The starting design was a 63-residue minibinder, with an N-terminal loop and three helices, modelled against a SUKH-4 immunity protein (the sequence used may be just one domain).

Target: MTQIISKENRLNELLNFGFPKEFIENIGKIPEIAYRVEDVEGAYFYLPTILSYTILNGKSILPIYGSGESFWVLIDDNESQKIIKFELECDQIYTDYGDNWELLLMDIMIEYFDDHIDDEIGIEKFQSVANKIGFNKSEALFGLRNLSIDEYNEKPEDMEQWRNEIAKELKILTS

Starting binder: PPSMDQLTPKQRRRLRKHDRKTPEEEAAFEALKAALRAGDAEESVRALERFRSIRLARWLREQ

Folding the sequences together gives this model.
């Protein structure tokens, strides 16, 4: 049966899965990324409308965080748990992270980097944000300062391949 | 007949880039939120499907 894990059990379940305590405690509270990493209130509000979605049906669903009508959830199908991103209006997995919470944190930092590519933020600010979510590889990732907005907006497939190559370099993904 | 669920995530990103809701789409989305606030699960599902249909149809006409 499809069910949403209640807020009162959320913290313990996310910690047991392996997320850094910093990440869980700071969701929705990090000003530099609050527009992309919002609290879970939206997810708990909207998810009841889509329990019949094939990507969710028959699973336990645990909201991690949200951003507008996009949701990051931990789903459990009685065999394994995995992190997925999807959108309210589409019954398809947008991103499948498997059990790799570190890859999710890297994607959060990449979005922060991209949003500020023209602002010339320094390594200290970048590391400060990374520390608030418990991402430990920020110095190596900081080299993304030269990635253009056009590369992200016009070549989505190239961007996913590019992201995966960086994750392999950082030992976040295995080959 | 196409639906939102037949689009890949990449196709949806391209269709929704820089896009804002029209007044009709906004009204449909507000109806979804109203049904959710009222606790009306069946109406919430119907309202979401209406919103998805209106939005996809408009996006496809504009491509």
């Amino acid at each position: 049966m499809t069910q949403i894990i209640s807020k009162e059990n959320r913290l313990n379940e996310l910690l047991n899965f392996g997320f850094p305590k910093e990440f869980i405690e700071n969701i929705g509270k990090i000003p530099e990324i609050a527009y992309r990493v919002e609290d879970v209130e939206g997810a708990y509000f909207y998810l009841p409308t889509i329990l019949s979605y094939t990507i969710l049906n028959g699973k336990s669903i645990l909201p991690i965080y949200g951003s507008g009508e996009s949701f990051w959830v931990l789903i459990d199908d009685n065999e394994s748990q995995k992190i997925i991103k999807f959108e309210l209006e589409c019954d398809q997995i947008y991103t499948d992270y498997g059990d790799n919470w570190e890859l999710l944190l890297m994607d959060i930092m990449i979005e922060y980097f991209d949003d500020h590519i023209d602002d010339e933020i320094g390594i200290e600010k970048f590391q400060s944000v990374a520390n608030k979510i418990g991402f430990n590889k920020s110095e190596a990732l900081f080299g993304l300062r030269n990635l253009s907005i056009d590369e992200y907006n016009e070549k989505p497939e190239d961007m996913e391949q590019w992201r995966n190559e960086i994750a392999k370099e950082l030992k976040i993904l295995t080959s | 007949p196409p639906s939102m669920d037949q689009l890949t995530p990449k196709q949806r990103r391209r269709l929704r880039k820089h896009d804002r809701k029209t007044p009709e789409e906004e009204a449909a989305f507000e109806a979804l939120k109203a049904a959710l606030r009222a606790g009306d699960a069946e109406e919430s599902v119907r309202a979401l499907e209406r919103f998805r249909s209106i939005r996809l149809a408009r996006w496809l006409r504009e491509q």

All structures and binding outcomes described here were computed, not measured.

The binder's loop lay along the target's Glu89 to Gln92. From helix 1, Arg16 formed salt bridges with target Glu87 and Glu89, while helix 2 covered target Phe45, Tyr46 and Thr49. Helix 3 placed Leu48 against target Leu88 and gathered Phe51, Arg52 and Arg55 around target Glu89. Each variant was made from the best design so far, which I'll call the template.

D5R+L48F sharply decreased predicted affinity. Binder Asp5 had hydrogen-bonded to the backbone of target Asp91, despite their like charges, and Leu48 had rested against target Leu88. Arginine might seem a better neighbour for an aspartate, but the variant could not be placed reliably, and the effects of the two mutations could not be separated.

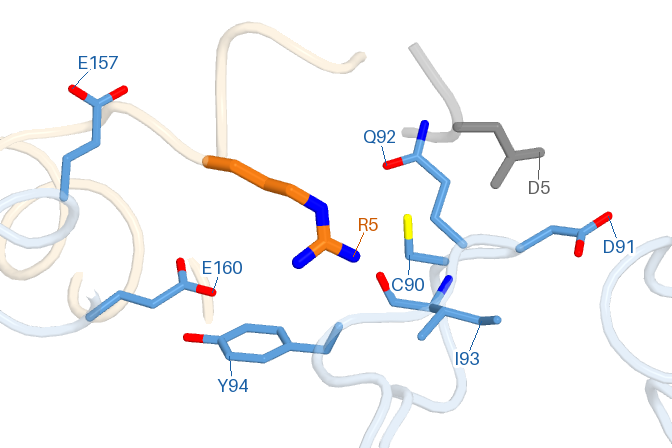
D5R laid onto the template's pose near target Asp91 and Gln92, with the old side chain gray, the new one orange and target residues blue. Only one of the repeated predictions is pictured each time, with dashes for its possible hydrogen bonds; the discussion ignores those that don't recur across predictions.

R12E+F51M also gave a large decrease in predicted affinity, with no dependable binding mode. Binder Arg12 had touched target Cys90, and Phe51 target Glu89. Adding a negative charge beside this acidic stretch may have hurt, as may losing the aromatic ring.

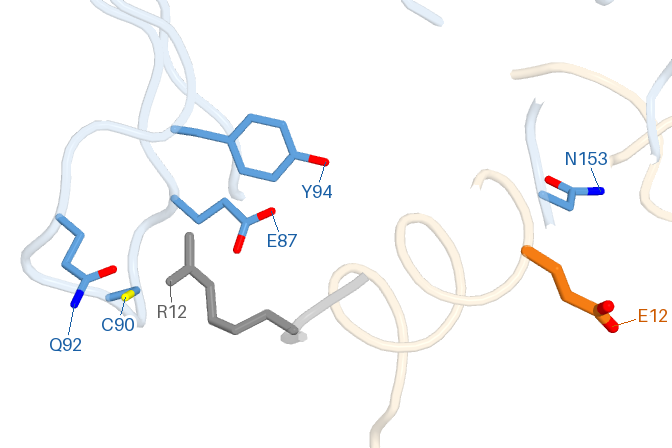
R12E overlaid on the template's pose, near target Glu87, Cys90 and Tyr94.

With L48Y alone, predicted affinity decreased steeply. The leucine had made a nonpolar contact with target Leu88, whereas the tyrosine variant had no trustworthy placement. A large, rigid ring with a polar tip probably fitted this spot poorly.

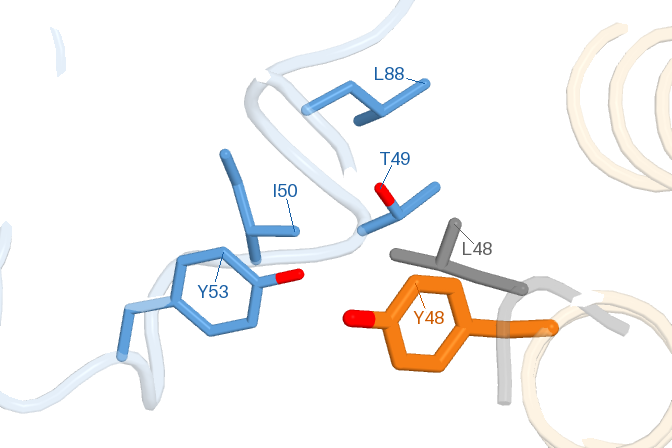
L48Y on the template's pose, among target Thr49, Ile50, Tyr53 and Leu88.

L36T increased predicted affinity and became the template. Leucine had reached target Phe45, Tyr46 and Thr49, and the shorter threonine kept only Phe45. However, binder Leu32 now met target Tyr46, and binder Ser44 met target Thr49. The smaller side chain may have let its neighbours settle against the target helix.

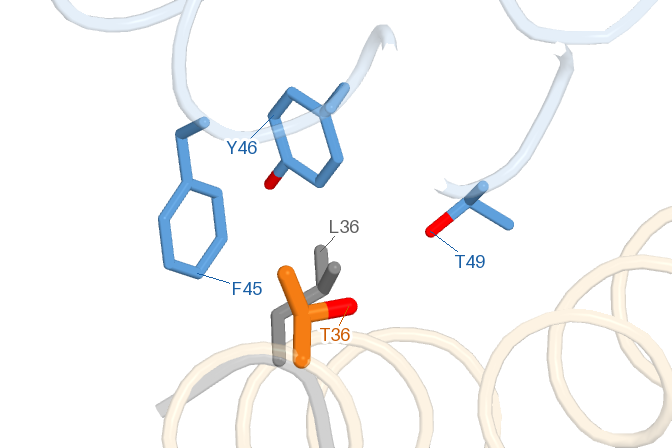
L36T beside target Phe45, Tyr46 and Thr49.

F51W+W59Y brought an increase in predicted affinity, and both mutations were carried forward. Phe51 had only grazed target Glu89, while the broader tryptophan spanned Glu69, Leu88 and Glu89. Binder position 59, previously without a lasting contact, now hydrogen-bonded to Glu89, a natural pairing of tyrosine and carboxylate. Elsewhere, binder Arg12 gained a salt bridge to Glu89, and Leu48 reached target Ile50 and Tyr53. This variant alone could not apportion the credit.

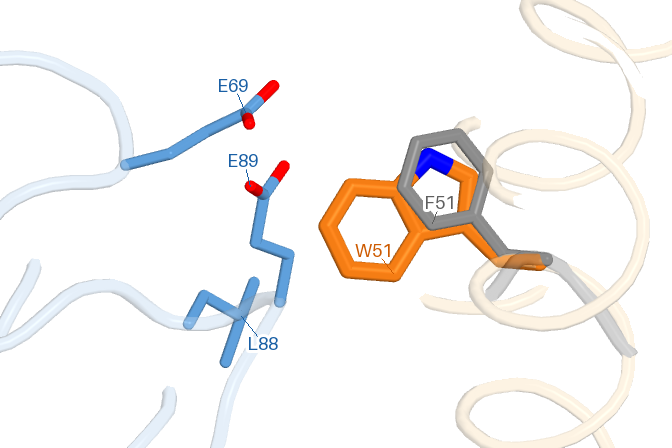
F51W with target Glu69, Leu88 and Glu89.

For T36W+S44Y, computed affinity decreased greatly. The small Thr36 and Ser44 had sat against target Phe45 and Thr49, respectively. Two bulky aromatics may have crowded that helix, though there was no reliable complex in which to check.

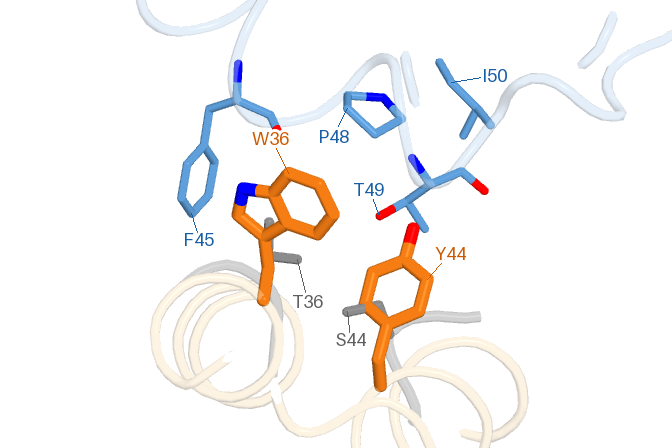
T36W+S44Y superimposed on the template's pose, by target Phe45, Pro48, Thr49 and Ile50.

D5P+Y59F decreased predicted affinity. Proline, which has neither a backbone NH nor a polar side chain, lost Asp5's hydrogen bonds to target Asp91 and Gln92. Phenylalanine, lacking the hydroxyl, lost the hydrogen bond to target Glu89 and only brushed it. The binder shifted, and its Met4 and Pro9 lost contacts too. Either mutation could have been responsible.

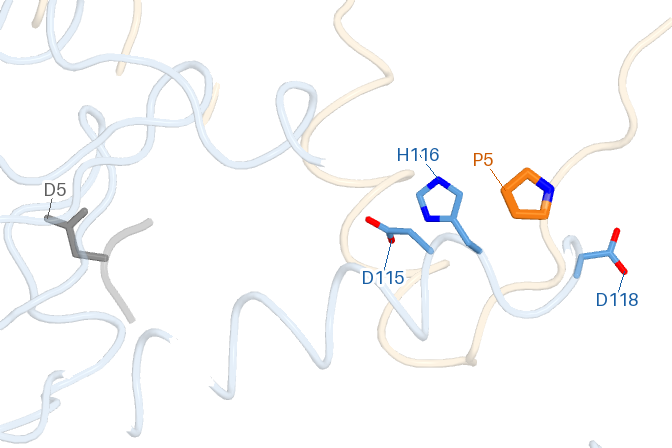
D5P with the old binder laid onto the new pose, near target Asp115, His116 and Asp118.

A large decrease in predicted affinity followed L7S+L48Y, and the binder's position became uncertain. Leu7 had bonded to target Gln92 through its backbone, which serine could in principle also do. Leu48 had been nestled among target Thr49, Ile50, Tyr53 and Leu88. Given its earlier result alone, L48Y was the likelier cause.

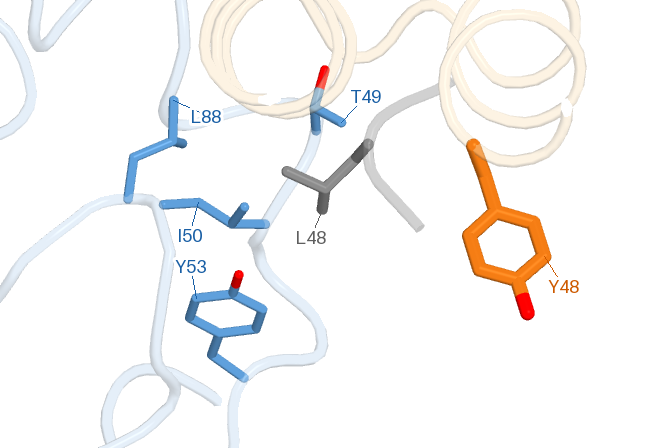
L48Y laid onto the template's pose, with target Thr49, Ile50, Tyr53 and Leu88.

W51F strongly decreased predicted affinity. Phenylalanine kept target Glu89 but no longer reached Glu69 or Leu88, and more distant hydrogen bonds to target Gln92 and Tyr94 disappeared. Because binder Tyr59 stayed in place, this reversion isolated Trp51 as important to the template, probably because its larger ring bridged neighbouring target loops.

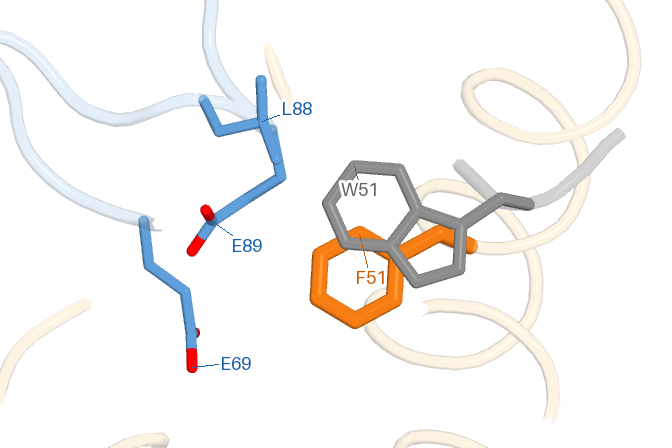
W51F next to target Glu69, Leu88 and Glu89.

With R12W, modelled affinity decreased. Arginine had formed salt bridges with target Glu87 and Glu89 and touched Cys90. Tryptophan lay against all of these plus Tyr94, but offered no charge, and binder Pro9, Phe29 and Leu48 each lost contact with part of the target. Charge pairing seemed to be worth more here than added surface.

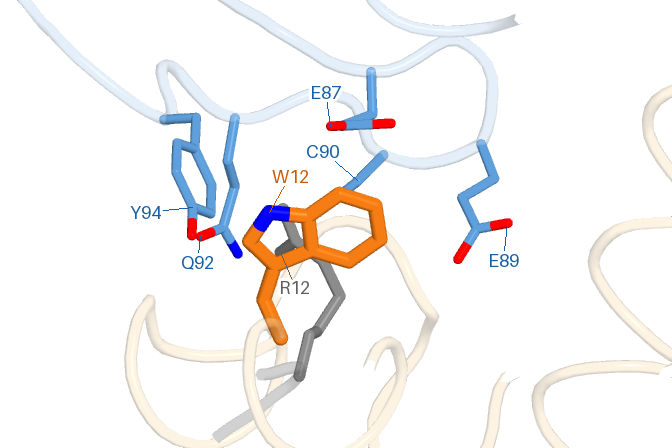
R12W among target Glu87, Glu89, Cys90 and Tyr94.

M4Y led to a decrease in predicted affinity. Methionine had lain across target Glu89 and Cys90, while tyrosine gained a hydrogen bond to Glu89 and gave up Cys90. Binder Arg12 also lost its salt bridge to Glu89, so the new bond may have displaced a more useful one at an already busy glutamate.

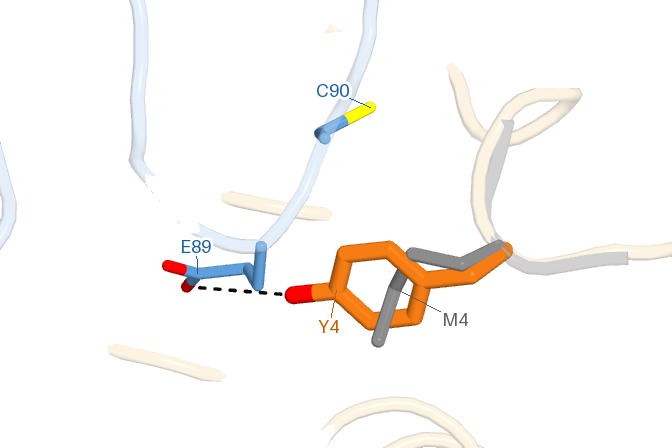
M4Y beside target Glu89 and Cys90.

R55Y decreased computed affinity. Tyrosine still touched target Glu89 but could not replace arginine's salt bridges to Glu69 and Glu89. The binder moved, losing Leu7's backbone bond to target Gln92 and Arg12's bridge to Glu89. Positive charge here probably helped hold the whole arrangement in place.

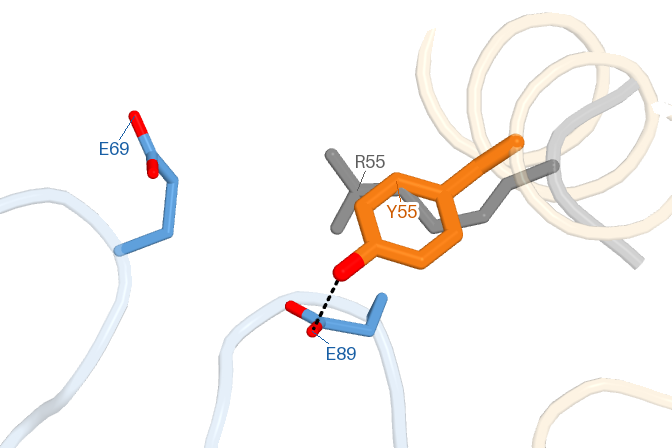
R55Y with target Glu69 and Glu89.

L48E produced a steep decrease in predicted affinity and left no credible docked structure. Glutamate would have put a charge into the largely nonpolar patch that leucine occupied, around target Ile50, Tyr53 and Leu88. The likely cost was stripping water from a carboxylate with no positive partner.

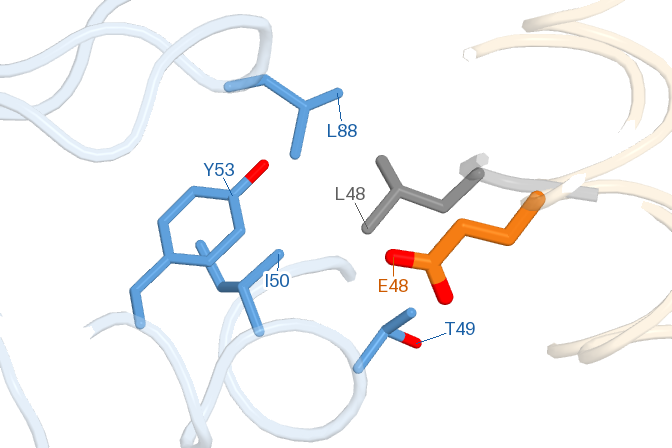
L48E overlaid on the template's pose, amid target Thr49, Ile50, Tyr53 and Leu88.

R37F left predicted affinity essentially unchanged, so the template kept arginine. Both side chains leaned on target Phe45. An aromatic ring apparently offered little beyond what arginine's long side chain already supplied.

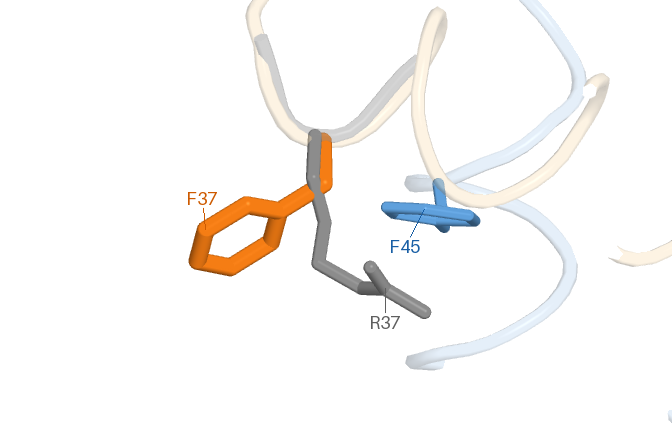
R37F beside target Phe45.

With R16A+R55P, predicted affinity decreased heavily. Arg16's salt bridges to target Glu87 and Glu89 vanished, as did Arg55's to Glu69 and Glu89, and neither replacement held a consistent contact. Proline may also have disturbed helix 3, so the cost of losing Arg16 alone remained unknown.

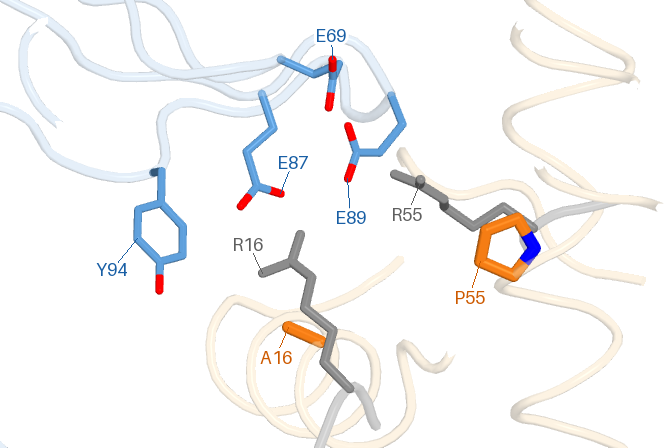
R16A+R55P with target Glu69, Glu87, Glu89 and Tyr94.

R13D increased predicted affinity and was kept in the template. Aspartate touched and hydrogen-bonded to target Tyr94, just as arginine had, and it also brought a negative charge close to target Glu87, which would normally be unfavourable. The contacts did not explain this gain.

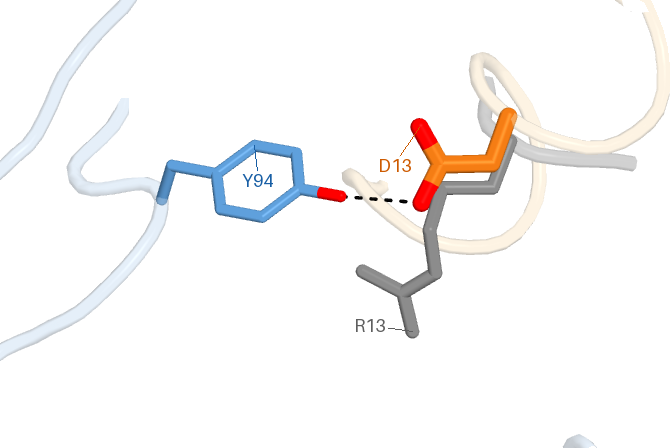
R13D next to target Tyr94.

D5P+I54A gave a decrease in modelled affinity. Neither isoleucine nor alanine at binder position 54 engaged the target steadily. Proline again lost the bonds to target Asp91 and Gln92, the binder shifted, and its Met4 and Leu7 lost their contacts. The repeated pattern pointed to D5P, although that mutation was never tested alone.

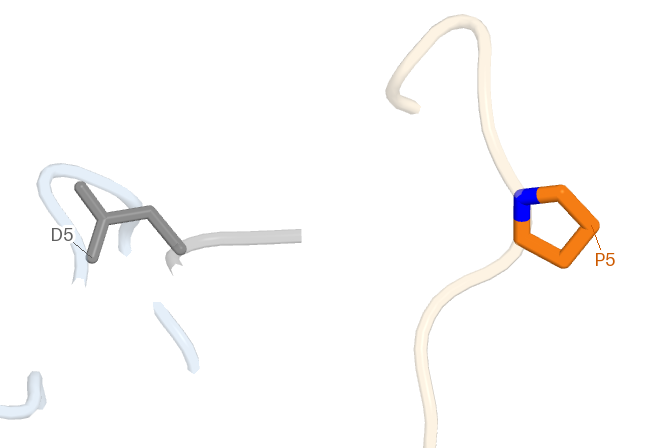
D5P, with the old binder laid onto the new pose.

K33V+L48Y greatly decreased predicted affinity, and no placement could be trusted. Lys33 had stretched along target Phe45 and Tyr46, which a short valine might not manage. Still, replacing Leu48 beside target Leu88 with tyrosine had been very costly by itself, so little could be concluded about K33V.

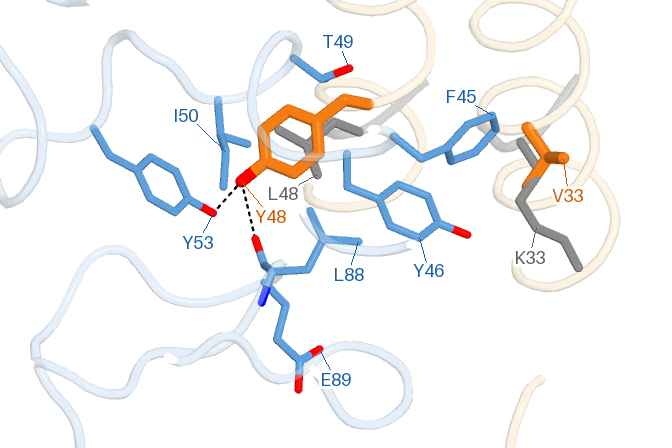
K33V+L48Y with target Phe45, Tyr46, Ile50, Tyr53 and Leu88.

The best design overall was R13D+L36T+F51W+W59Y, with a confidently modelled interface and a large increase in predicted affinity over the start.

Final binder: PPSMDQLTPKQRDRLRKHDRKTPEEEAAFEALKAATRAGDAEESVRALERWRSIRLARYLREQ

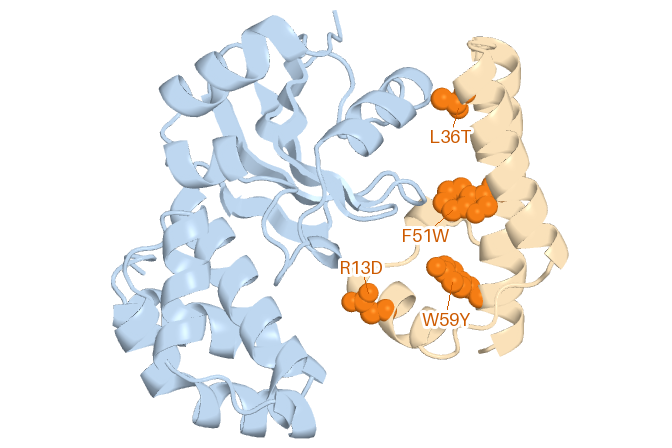
The final complex, with the target pale blue, the binder pale orange and the side chains changed by R13D+L36T+F51W+W59Y as orange spheres.

For this target, the predictions favored a binder that surrounded Glu89 and its acidic neighbours Glu69 and Glu87. That meant arginines at binder positions 12 and 55, probably also 16, and a broad tryptophan at 51. Binder Tyr59 supplied a further hydrogen bond, though its share was never isolated. Positive charge was not preferred everywhere, since aspartate outdid arginine at binder position 13, beside target Tyr94.

The patch around target Ile50, Tyr53 and Leu88 was best served by leucine at binder position 48, and every variant with an aromatic or acidic residue there fared far worse. Against target Phe45, the predictions preferred the smaller threonine to leucine at binder position 36 and accepted either arginine or phenylalanine at 37. In the binder's loop, they favored keeping the flexible Met4 and probably the hydrogen-bonding Asp5. They argued against adding bulk at 36 and 44 together, and against trading a salt bridge for an aromatic contact.